The target is UPF0435 protein EBO34_06720, from Bacillales.

Target sequence: MNLDQKTEENINIMLDEIKQKLQIVNAGAIKAEAFDLNKYDDLKDIHAYVMSKDNFSVNEMDGIVSELGQMRK

Starting minibinder sequence: SAARRRAVDEAADIIMAKFGLKDPKIKQIIYNLLTAALDNGGVEYDFNASEELKTLEPELRQRIIVQMKAFIVGFLAQ

The predicted pose of the binder on its target:
């Protein structure tokens, strides 16, 4: 998977993988089309962090969700 | 609005189902907190200030809060 290209498809993939890893069950989390493309590199950093770990504290999950909320257009 | 009320009610049901919760008082609390968050600060709403879920185990309470915040993030993105 080549995340160097700033595409809507890559944003969808990263958001879906983050939501799955954090066990977020409501499908209403930010969608790629609502995402601020200027925040793509920030999303990539969050995605890499989330994918690098097996366990998250609830405080970490809360912080990640808050950051994703701030990346909307 | 009726659309917002339906979305909040559905989100509360989904959260209840995820954690195997069946007590209707807990659903009402989640519904009220989601409504309060949408009315008062959105993504910035401090769910931890609420006394209403403190009867639950602390980790369960915080997991519910993560799910509520995720709903608020998604709802406001629309």
């Amino acid at each position: 998977m080549n995340l160097d290209q700033k595409t809507e498809e890559n944003i969808n993939i990263m958001l879906d993988e983050i939501k799955q890893k954090l066990q977020i069950v409501n499908a209403g989390a930010i969608k790629a089309e609502a995402f601020d493309l200027n925040k793509y590199d920030d999303l990539k950093d969050i995605h890499a962090y989330v994918m690098s770990k097996d366990n998250f504290s609830v405080n970490e999950m809360d912080g990640i969700v808050s950051e994703l909320g701030q990346m909307r257009k | 609005s009726a659309a917002r009320r339906r979305a909040v009610d559905e989100a509360a049901d989904i959260i209840m189902a995820k954690f195997g919760l069946k007590d209707p008082k807990i659903k009402q609390i989640i519904y009220n907190l989601l409504t309060a968050a949408l009315d008062n600060g959105g993504v910035e709403y401090d769910f931890n200030a609420s006394e209403e879920l403190k009867t639950l185990e602390p980790e369960l309470r915080q997991r519910i809060i993560v799910q509520m915040k995720a709903f608020i993030v998604g709802f406001l993105a629309q």

All structures here are predicted, and every binding outcome is computed from them rather than measured.

## Position 67

Q: What does Q67->N do in the binder's third helix?

A: It is predicted to bind worse, so the starting design remains the baseline. Q67 hydrogen-bonds to the backbone of target Q23 and V25, whereas the variant cannot be placed reliably. Asparagine, a carbon shorter, may not reach that backbone.

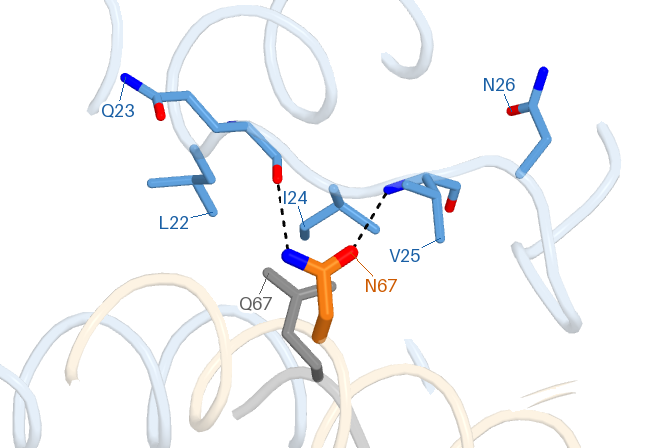
Q67->N near target Q23 and V25, with the old side chain gray, the new one orange and target residues blue. The close-ups each come from a single predicted structure, whose polar contacts are dashed; only those that persist from model to model count as bonds in the text.

## Position 11

Q: How does A11->Q fare in the binder's first helix?

A: Predicted affinity increases, and Q11 joins the baseline. Alanine grazes target N26, while glutamine lightly touches both V25 and N26. Its longer reach may help, though such faint contacts explain little.

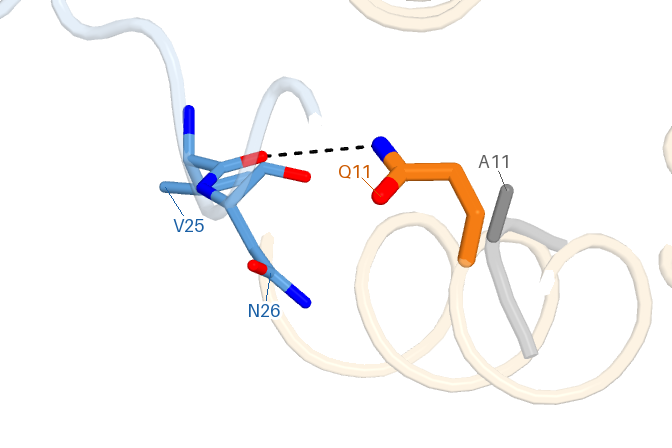
A11->Q beside target V25 and N26.

## Position 77

Q: What follows from A77->S, in the binder's C-terminal loop?

A: The replacement is predicted to stabilize the complex and is kept. Alanine rests against target R72, whereas serine lies against I30, suggesting that the tail settles differently.

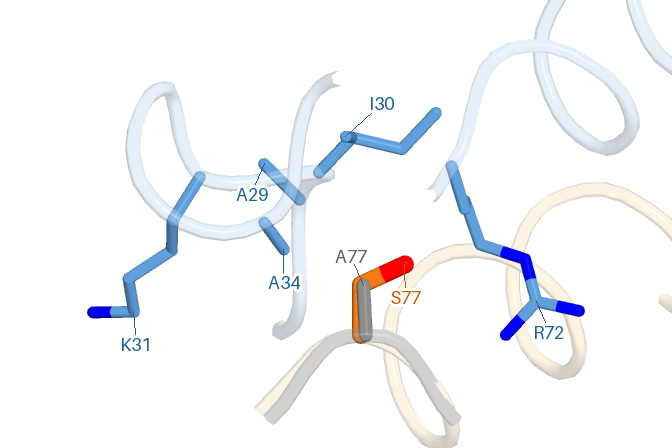
A77->S with target I30, K31 and R72.

## Position 71

Q: What happens with F71->L in binder helix 3?

A: Predicted affinity is lower, and F71 stays. Leucine packs against target N26, which phenylalanine only brushes, and binder Q11 switches its hydrogen bond from the target's V25 backbone to N26. Binder R63 and S77 lose their packing with target V58 and I30, respectively, which may outweigh the closer local fit.

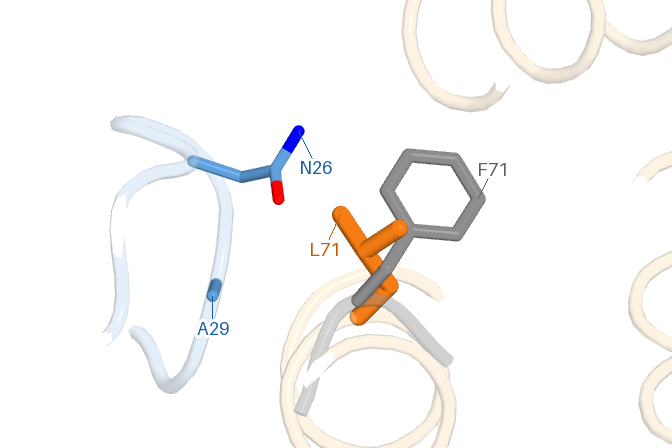
F71->L next to target N26 and A29.

## Positions 43 and 69

Q: What if the binder takes V43->Q in a loop together with K69->V in helix 3?

A: This variant is predicted to bind far worse, and neither replacement is kept. In the baseline, V43 skims target R72, while K69 forms a salt bridge with D62, hydrogen-bonds to S66 and packs against V65. The variant has no dependable modelled placement. Valine cannot make lysine's polar interactions, a plausible cause, but the two replacements' effects cannot be separated.

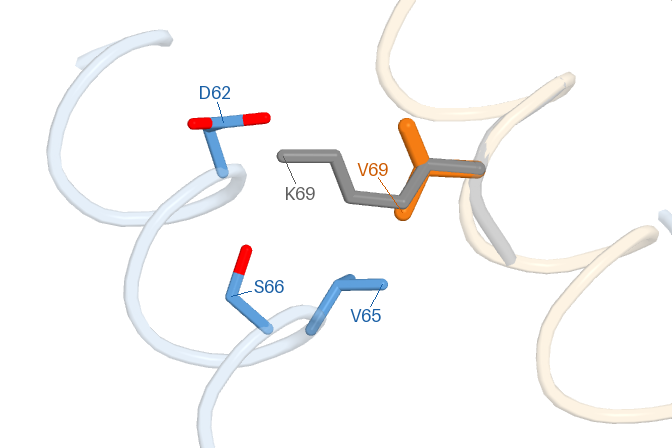
K69->V, with the variant overlaid on the earlier design's pose, near target D62, V65 and S66.

## Positions 14 and 76

Q: How does the binder respond to I14->A in helix 1 plus L76->P in the terminal loop?

A: The pair is favored by the calculation, and both enter the baseline. Alanine still packs against target V25, while proline gives up L76's backbone hydrogen bond to target R72 for a glancing contact.

Elsewhere, binder I72 gains a backbone hydrogen bond to target R72, and binder Q67 and V73 gain packing with target V25 and L68, respectively. Binder S77 loses its packing with target I30. Helix 3 may sit more snugly, but neither replacement can be credited alone.

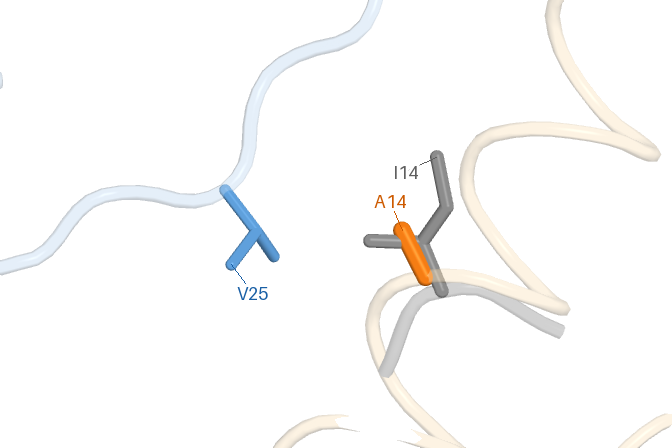
I14->A beside target V25.

## Position 75

Q: What is the effect of F75->Y in the binder's terminal loop?

A: Predicted affinity is about the same, so F75 remains. Either residue hydrogen-bonds to target R72 through its own backbone, which needs no side-chain hydroxyl. Binder Q11 loses its bond to the target's V25 backbone at no apparent cost.

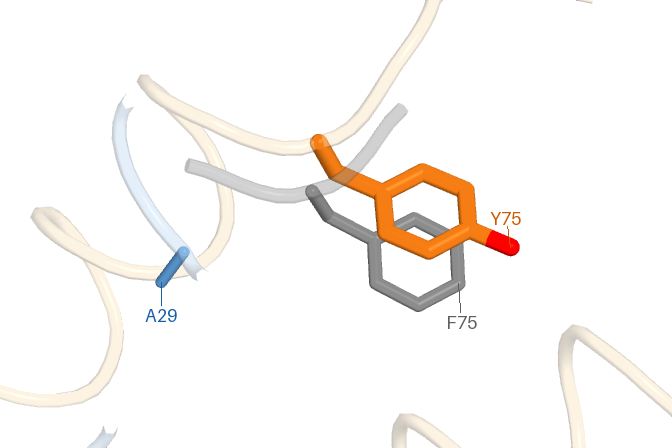
F75->Y near target A29.

## Position 33

Q: What does L33->N do in binder helix 2?

A: Predicted binding is essentially unchanged, and the baseline keeps L33. Neither side chain contacts the target consistently, which probably explains the indifference.

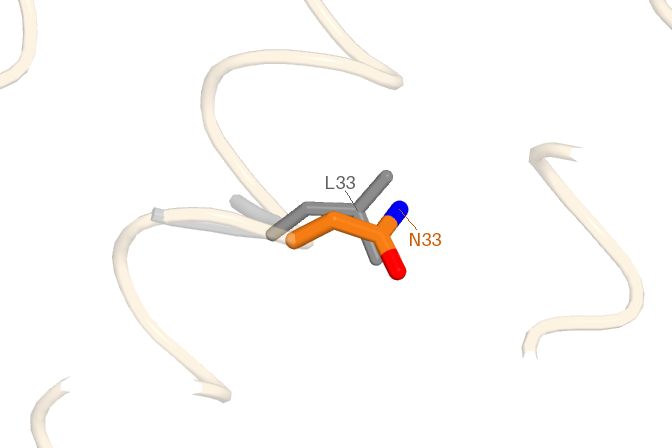
L33->N, with no target residue close enough to draw.

## Position 74

Q: How does G74->L fare in binder helix 3?

A: It is predicted to bind better and is carried forward. Glycine only brushes target A29 and I30, whereas leucine reaches target L15. Adding a nonpolar side chain probably buries more hydrophobic surface, enough to offset the loss of binder Q67's packing against target V25.

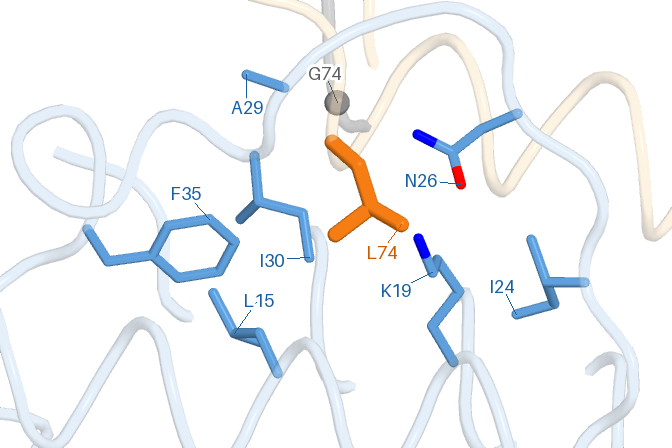
G74->L among target L15, I24, A29, I30 and F35.

## Positions 69 and 70

Q: What comes of combining K69->R and A70->Y in binder helix 3?

A: Predicted affinity decreases sharply, and the baseline stands. Arginine preserves the salt bridge to target D62 and the hydrogen bond to S66, trading packing against D62 for a bond to its backbone. Tyrosine retains alanine's contacts with target I24 and V65, and adds packing with K19 and a hydrogen bond to the L15 backbone.

Binder Q62, however, loses its packing with target V58. The bulky ring may displace the helix despite the added contacts, though this variant does not isolate it.

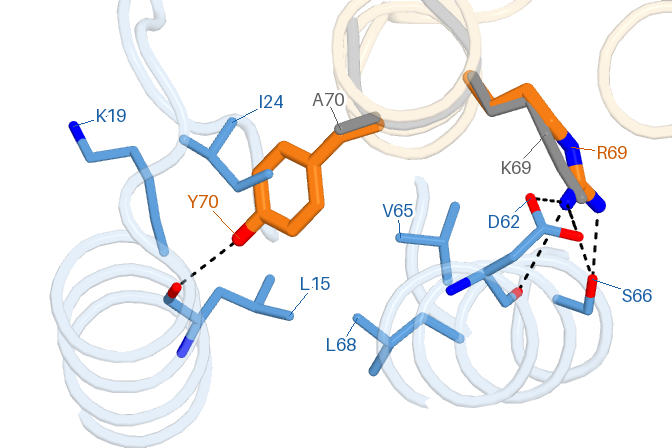
A70->Y and K69->R with target L15, K19, I24, D62, V65 and S66.

## Position 43

Q: What happens with V43->R alone in its binder loop?

A: It is predicted to destabilize the complex, so V43 stays. Valine lies against target G69. Arginine hydrogen-bonds to the backbone of target G69, R72 and K73 and packs against R72, but this brings positive charges together. Their repulsion may cost more than the new bonds supply.

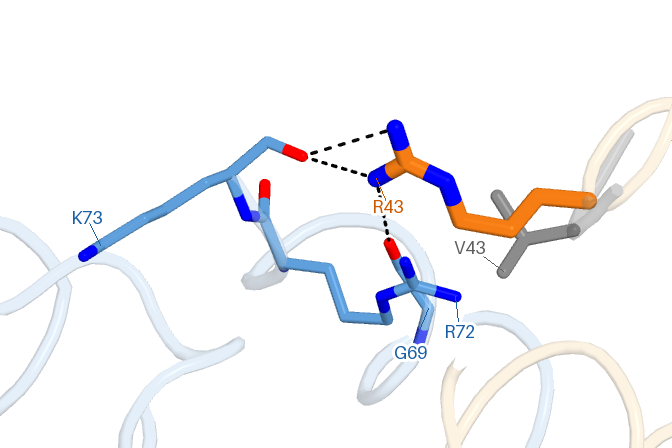
V43->R beside target G69, R72 and K73.

## Position 73

Q: What does V73->S do in binder helix 3?

A: Predicted affinity is far lower, and V73 is retained. Valine packs against target L68 and G69, and its backbone hydrogen-bonds to R72. Serine exchanges all this for a bond to the target's V65 backbone. A small polar group seems a poor substitute on this nonpolar surface.

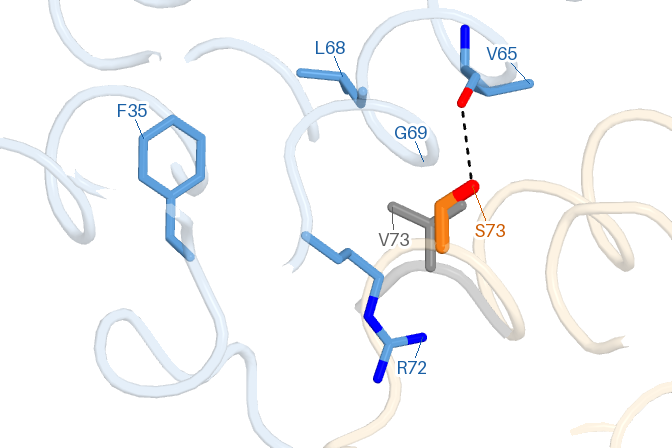
V73->S with target V65, L68, G69 and R72.

## Position 11 again

Q: What happens when Q11->A restores the binder's starting residue in helix 1?

A: Predicted affinity hardly moves, and Q11 stays in the baseline. By now glutamine hydrogen-bonds to the backbone of target V25 and A27, while alanine makes no lasting contact. Those bonds appear dispensable here, so glutamine's earlier benefit may depend on the surrounding sequence.

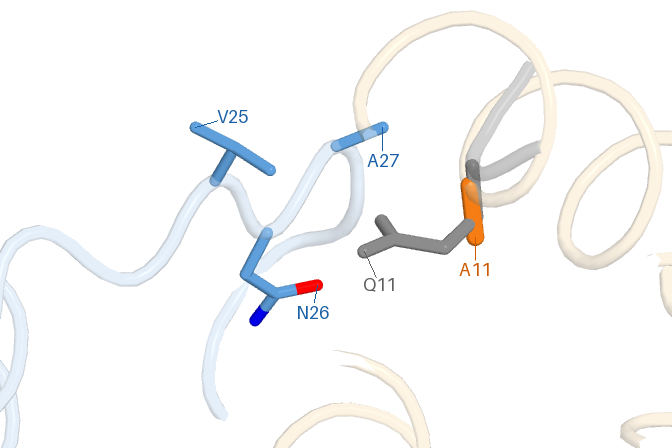
Q11->A near target V25, N26 and A27.

## Position 67 again

Q: How does Q67->R fare in binder helix 3?

A: It is strongly disfavored by the calculation and is dropped. Glutamine's hydrogen bonds to the target's Q23 and V25 backbone give way to faint contacts with L22, Q23 and M61. Binder Q11 and K18 also lose bonds to the backbone of target A27 and Q23, respectively, and binder V43 no longer packs against target G69. Taken with the asparagine variant, this suggests that the site suits glutamine's particular length and neutral amide.

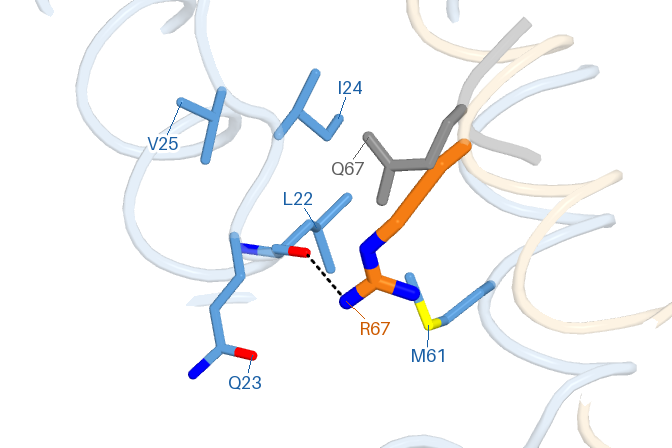
Q67->R among target L22, Q23, V25 and M61.

## Position 73 again

Q: What is the result of V73->M in binder helix 3?

A: The variant is predicted to bind much worse, leaving the baseline unchanged. Methionine keeps the packing with target L68 and G69 and the backbone hydrogen bond to R72, so the contacts do not explain the drop. Its longer, flexible side chain may fit less well than compact valine.

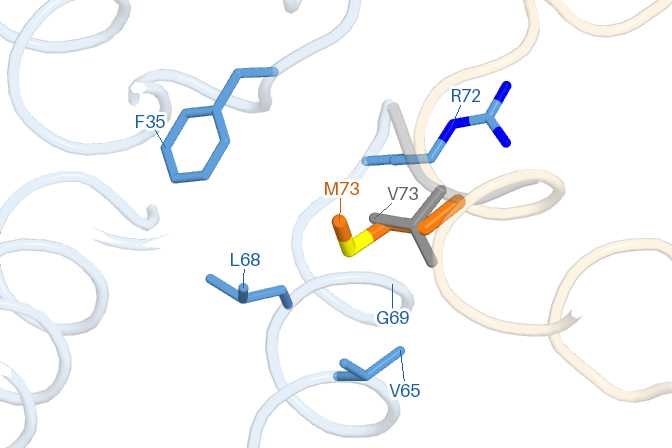
V73->M with target F35, L68, G69 and R72.

## Positions 14 and 69

Q: What do A14->D in binder helix 1 and K69->R in helix 3 do together?

A: Predicted affinity decreases, and neither is adopted. Aspartate still packs against target V25, and arginine keeps lysine's interactions with target D62 and S66, so the contacts offer no explanation. Placing a charge against nonpolar V25 may be costly, but arginine could also be responsible.

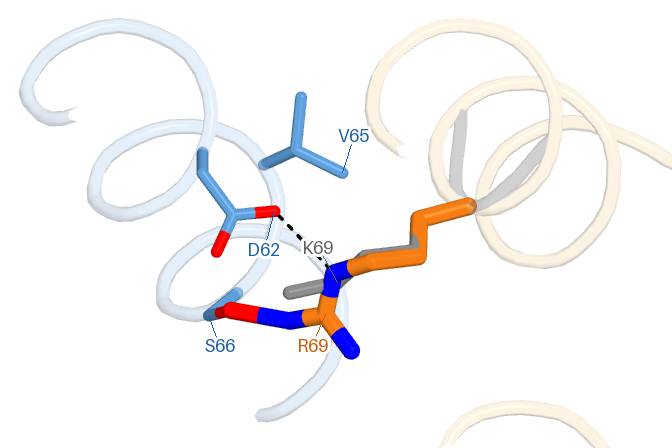
K69->R near target D62, V65 and S66.

## The overall best design

Q: Which design comes out ahead?

A: The baseline carrying A11->Q, I14->A, G74->L, L76->P and A77->S, which is predicted to bind far better than the start and has a confidently modelled interface.

Final sequence: SAARRRAVDEQADAIMAKFGLKDPKIKQIIYNLLTAALDNGGVEYDFNASEELKTLEPELRQRIIVQMKAFIVLFPSQ

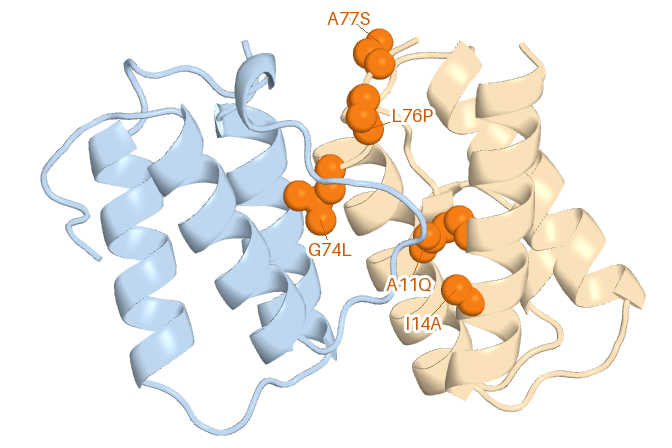
The final complex, with the target pale blue, the binder pale orange and side chains that differ from the start as orange spheres.

## What the target wants

Q: What do the predictions favor in a binder?

A: They favor an interface carried mainly by binder helix 3, with nonpolar side chains matched to the available space: leucine at 74 reaching target L15, and compact valine at 73 against target L68 and G69. Binder position 70, facing target I24 and V65, is probably best kept small. Binder Q62 and R63 cover target V58, and binder V66 covers target M61 and D62.

For polar contacts, they favor glutamine at 67, bonding to the target's Q23 and V25 backbone. Lysine at 69 suits target D62 and S66, although it is only ever replaced alongside another residue. From helix 1, binder A14 and K18 rest against target V25, while binder Q11's hydrogen bonds appear optional. In the binder's tail, S77 is favored, as is P76 when paired with A14.

The predictions argue against asparagine or arginine at binder position 67, serine or methionine at 73, leucine at 71, and arginine at 43 beside target R72. Added contacts alone do not ensure higher predicted affinity: size and charge apparently have to suit the site too.